The target is a PadR family transcriptional regulator from Muricomes intestini.

Target sequence: MFMEIVILTQLMNAPSYGYQIRQKAAKTVGPYYKINNNQLYPKLRHMEEKGYITKEISAQEGKPNRHIYSITGLGIEYFYTLLKTFPAEDAADENEYLMRIGFFHILDANARADILEKRRKTLHLEYEHMNYLTELYQKEKYVPYSKDYFQFSKDSIMKELDLIDEMLKKAE

Starting minibinder sequence: SSKFTKEDKKIFKEHARFAIRRALENAKKLEASGGFLSKKSIKRIKFLVALALFFQFLSGDTDEEFDKQVKESLDIADEVEKNN

Computed backbone of the complex, before any changes:
Amino acid sequence: MFMEIVILTQLMNAPSYGYQIRQKAAKTVGPYYKINNNQLYPKLRHMEEKGYITKEISAQEGKPNRHIYSITGLGIEYFYTLLKTFPAEDAADENEYLMRIGFFHILDANARADILEKRRKTLHLEYEHMNYLTELYQKEKYVPYSKDYFQFSKDSIMKELDLIDEMLKKAE
Amino acid sequence: SSKFTKEDKKIFKEHARFAIRRALENAKKLEASGGFLSKKSIKRIKFLVALALFFQFLSGDTDEEFDKQVKESLDIADEVEKNN
């Protein structure tokens, strides 16, 4: 999913050659993902087969053909679907959440509210889990620093919940 | 032409700045701890840098301070990883 967002976002900016998509991906997501031709070109083929992108051959005399990729209307629709599809697994993953936050200004109000509400639900479950661990570890009377770690985690969750609540009020 | 407006791109730049400041904050905490809980923290730092670079690219703008913070964040993470 992350790789598809990277590809489609670049093509939303401009039509691009495959090597340009790879170079930009390596320069941006390279610290986190290793990007190689074995990962990139199968995804480009799949998205072309689905109609999300088109491929045109740029022929030059005496040189290998290059493919220019362009996003389609269906590809733009799919890009927004990827952002709006926020299952519980992703709502528990701060990285998936932060990726979507970065695009909030191009999402509609309903999509923003849905993402925030799903994140809030997950954070409440995590808060309850921290309470459970706090009680469990008190009964064990053993584990240095566990009280401070669990309290730090709960304070961080509450700060994020307060922010989400403010963002939801402004969306109304 | 781009499907993103000039205003969209300015906001992408602000998201890039937020992400890299978070990455550097986490890198400095990891360094100060001597690498405690390093594996999870290093993954987090690298993701925040990737996110920052991604939105900086979408902004279409350059920023010397951003580039310094990227380098510092990665240098700290790599040094801690090498010593684990």

All structures and binding effects here, however plausible, are computed rather than measured.

## Variant 1: F4D

With F4D in place, the binder is predicted to bind about as well as the starting design. In the binder's N-terminal loop, F4 rests against target T9, M12 and N13. Aspartate finds no stable partner, and neighboring S2 and K3 lose their hydrogen bonds to the target. The contacts do not explain why these losses are tolerated. The starting design remains the template.

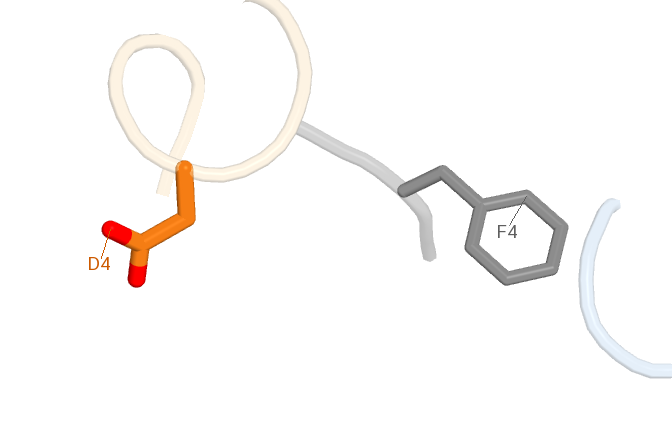
F4D, with the old binder laid onto the new pose, the old side chain gray and the new one orange; target residues, otherwise blue, are too distant to be drawn. The close-ups each come from a single predicted structure, whose polar contacts are dashed; only those that persist from model to model count as bonds in the text.

## Variant 2: I11T

As for I11T, predicted binding ends up about the same. Both side chains touch target H105 from helix 1, so the smaller threonine seems sufficient, although binder F47 loses contact with target F2. The change is not kept.

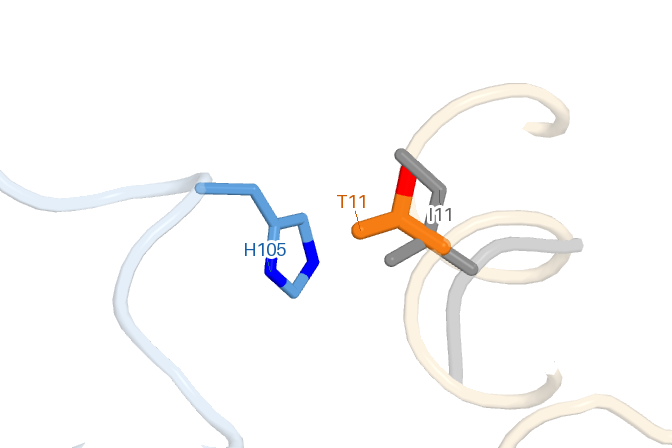
I11T with target H105.

## Variant 3: L58P

With L58P, the modelled binder appears to bind far less tightly. L58, in helix 2, lies against target T9 and F103, whereas the proline variant cannot be placed reliably on the target. Proline lacks a backbone NH and probably distorts the helix as well as removing leucine's hydrophobic contact. L58 stays.

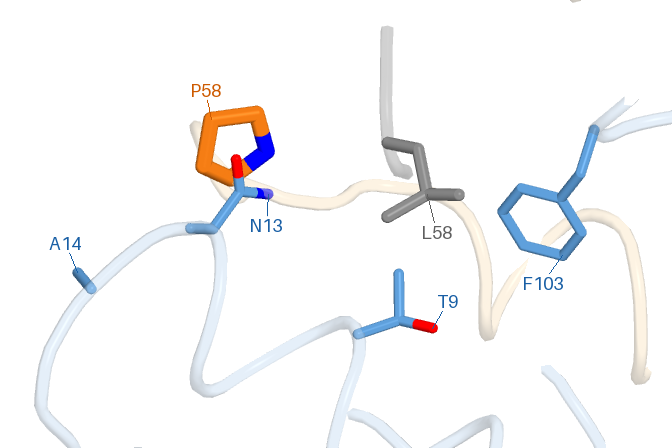
L58P, laid onto the earlier design's pose, with target T9, N13, A14 and F103.

## Variant 4: F57E

In the F57E variant, predicted recognition of the target improves over the template. F57, in helix 2, sits against target K24 and T28. Glutamate keeps those contacts and adds salt bridges to target K24 and K27, suggesting that these lysines favor a complementary charge over an aromatic ring. This variant becomes the template.

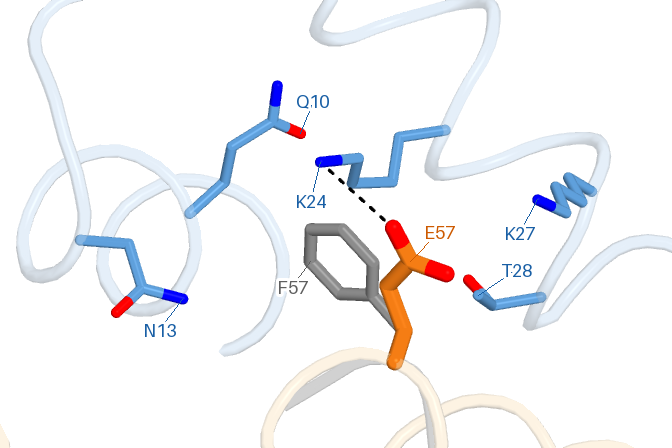
F57E with target Q10, N13, K24, K27 and T28.

## Variant 5: L53E

With L53E in place, the binder is expected to bind better. This helix 2 position moves from target T28 and P31 to K27, where a negative charge is plausibly welcome, though no salt bridge appears. Elsewhere, binder D8 now hydrogen-bonds to target H105 through its side chain instead of its backbone, and binder H15 gains a hydrogen bond to the target L98 backbone. These shifts may contribute. L53E joins F57E in the template.

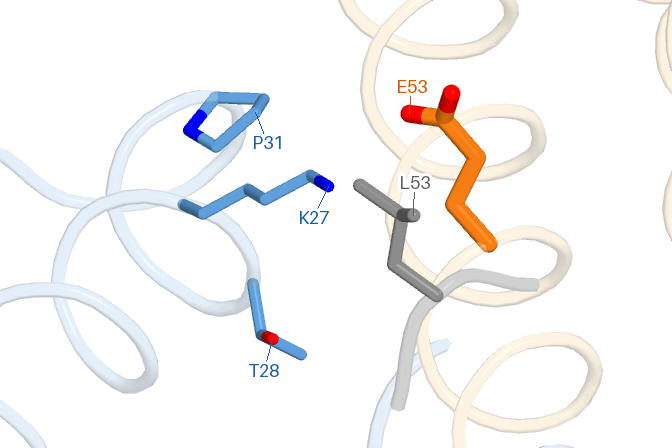
L53E with target K27, T28 and P31.

## Variant 6: F54I

As for F54I, computed binding ends up far worse. From helix 2, F54 spans target V6, T9, K24, T28 and M99. Isoleucine retains only T28 and meets target F2 and V29 instead, and the side-chain bond from binder D8 to target H105 is lost. The shorter, branched residue probably cannot fill the space the ring occupies. F54 stays.

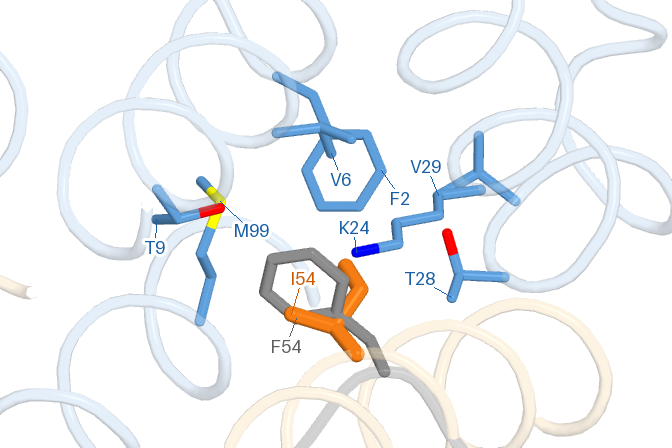
F54I with target F2, V6, T9, K24, T28, V29 and M99.

## Variant 7: H15V

With H15V, the binder is predicted to hold the target less tightly. H15, in helix 1, hydrogen-bonds to the backbone of target L98 and G102 and nestles against I101 and G102. Valine merely touches G102, and its inability to form side-chain hydrogen bonds likely outweighs a new contact between binder A32 and target F152. The template keeps H15.

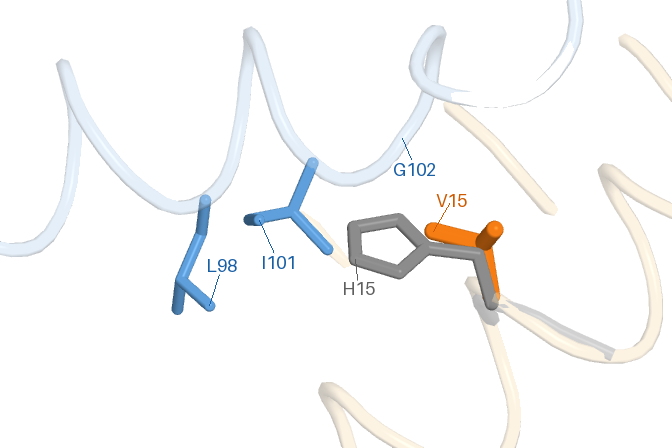
H15V with target L98, I101 and G102.

## Variant 8: K43F

In the K43F variant, modelled recognition roughly equals the template's. Lysine and phenylalanine both lean on target Y32 from helix 2, and the ring finds no additional partner. The template is unchanged.

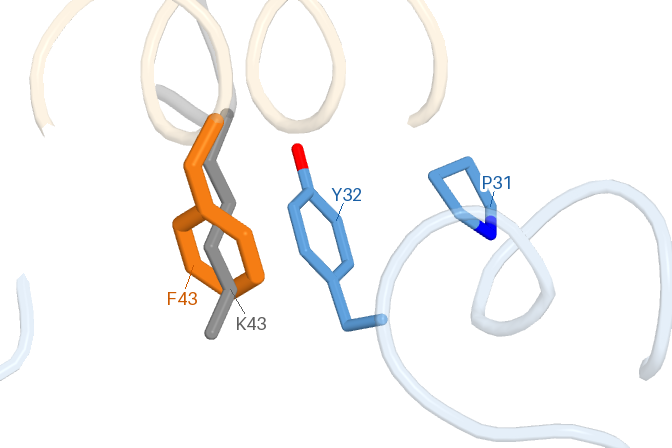
K43F with target P31 and Y32.

## Variant 9: S2R

With S2R in place, the binder is expected to bind worse. In the N-terminal loop, S2 hydrogen-bonds to target N13, while arginine bonds through its backbone to target Y80. Hydrogen bonds from binder K3 to target M12 and from binder D8 to target H105 also disappear. The long side chain seems to displace the loop. Since F4D loses the S2 and K3 bonds without penalty, the D8 bond may be the more important loss. S2 stays.

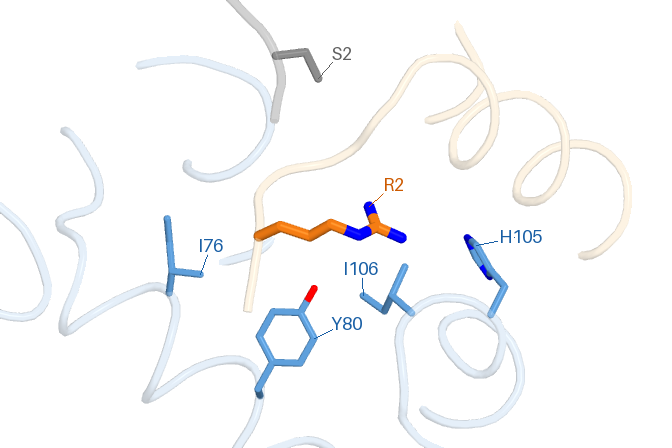
S2R, with the old binder laid onto the new pose, alongside target I76, Y80, H105 and I106.

## Variant 10: K3M

As for K3M, predicted binding stays about level. This loop residue keeps its backbone hydrogen bond to the target M12 backbone and its contacts with M12 and I76. Methionine also reaches target I71, without evident benefit, and is not carried forward.

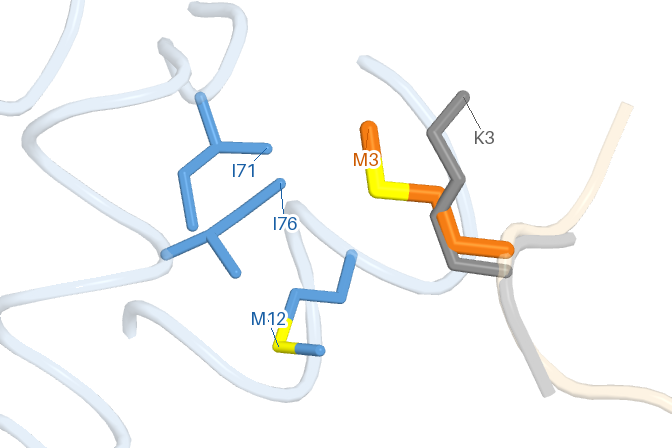
K3M with target M12, I71 and I76.

## Variant 11: D8L

With D8L, the modelled binder appears to bind much less tightly. D8, in helix 1, hydrogen-bonds to target H105. The leucine side chain cannot, and settles against target M12, while binder S2 and K3 lose their hydrogen bonds and binder F12 picks up target T9 and N13. Removing a polar anchor probably lets this end of the binder shift. The template keeps D8.

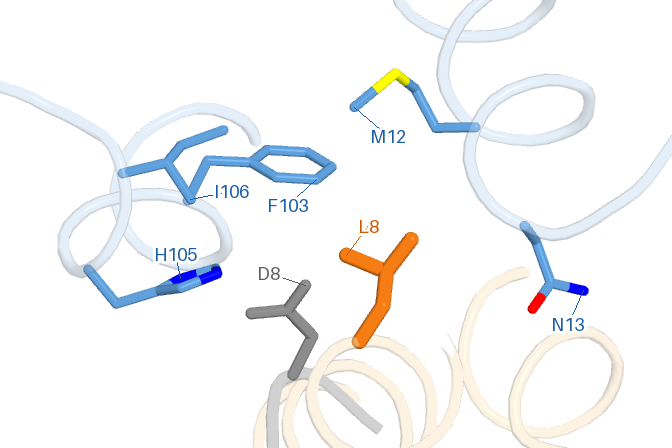
D8L with target M12, N13, F103, H105 and I106.

## Variant 12: F18Y

In the F18Y variant, computed recognition is on a par with the template's. Either ring lies against target L98 and L163 from helix 1, and the added hydroxyl makes no hydrogen bond to the target. F18 stays.

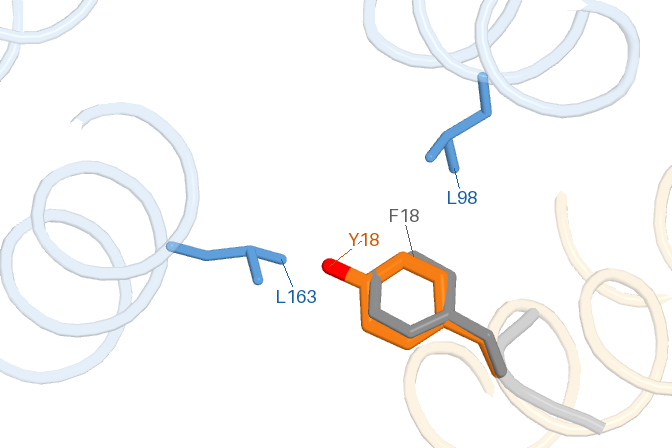
F18Y with target L98 and L163.

## Variant 13: K43R

With K43R in place, the binder is predicted to bind about the same. Arginine gives up lysine's contact with target Y32 and only grazes P31. Together with K43F, this suggests that this helix 2 position contributes little. The change is not kept.

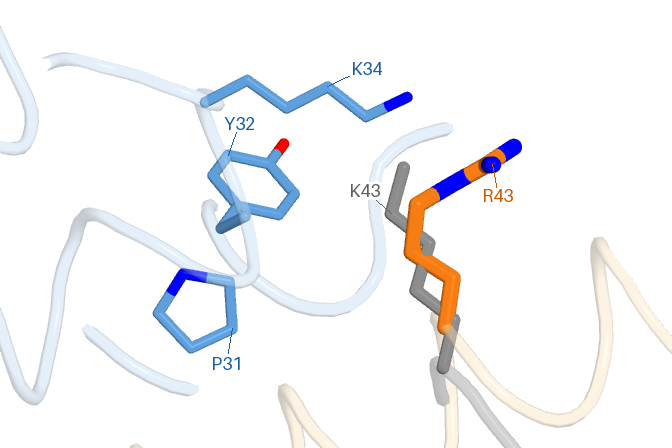
K43R with target P31, Y32 and K34.

## Variant 14: K3Y

As for K3Y, expected binding ends up much as before. Like methionine, tyrosine preserves the loop's backbone bond to target M12, touches M12 and I76, and adds I71. Binder K43 loses contact with target Y32. Position 3 may be tolerant because its hydrogen bond needs no particular side chain. K3 stays.

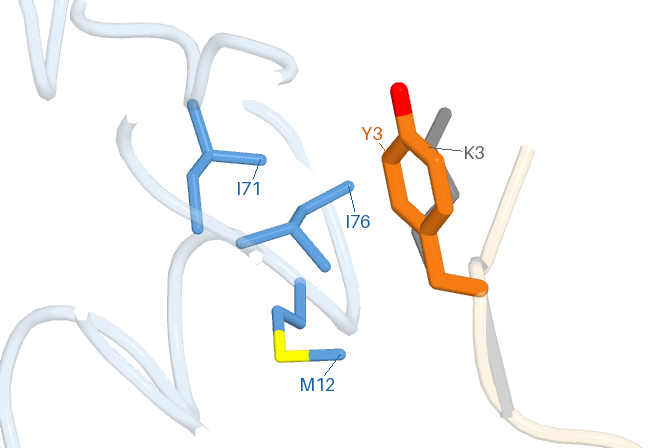
K3Y with target M12, I71 and I76.

## Variant 15: F47R

With F47R, the binder is predicted to bind more tightly. F47, in helix 2, contacts target F2, Y32 and N95. Arginine leaves F2, lies along target P31 and Y32, and hydrogen-bonds to the P31 backbone, while its own backbone bonds to target N95. Its long stem probably preserves some packing as its polar tip adds a bond the ring cannot make. F47R is kept.

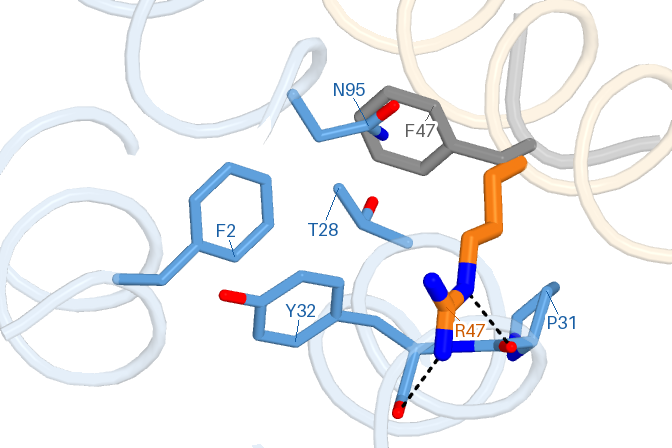
F47R with target F2, T28, P31, Y32 and N95.

## The resulting design

The best design in the series is F47R/L53E/F57E. It is predicted to bind far better than the start, with a confidently modelled interface.

Final sequence: SSKFTKEDKKIFKEHARFAIRRALENAKKLEASGGFLSKKSIKRIKRLVALAEFFQELSGDTDEEFDKQVKESLDIADEVEKNN

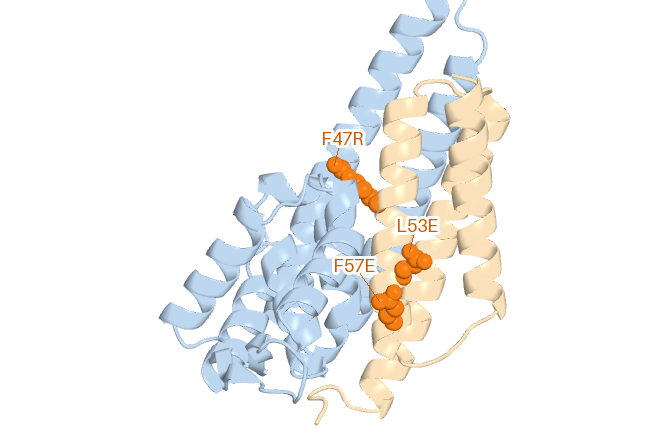
The whole final complex, with the target pale blue, the binder pale orange and the F47R/L53E/F57E side chains as orange spheres.

## What the target wants

On binder helix 2, the predictions favor a hydrophobic center with charged residues alongside. Position 54 suits a large aromatic ring against target V6, T9 and M99, and position 58 a helix-compatible residue such as leucine near target T9. Glutamates at 53 and 57 complement the target's K24/K27 patch, and arginine at 47 combines packing with hydrogen bonding at target P31.

On helix 1, they favor hydrogen-bonding side chains: aspartate at 8 for target H105, and histidine at 15 for the target backbone at L98 and G102. Binder R22 and R44 form salt bridges with target E94, and binder F12, F36, L51 and F55 add hydrophobic contacts, but no variant tests these. Binder positions 3, 4, 11, 18 and 43 tolerate the substitutions tried, without gain.

The predictions argue most strongly against proline at 58, a smaller branched residue at 54 and a hydrophobic residue such as leucine at 8. They also disfavor valine at 15 and bulky arginine in place of serine at 2.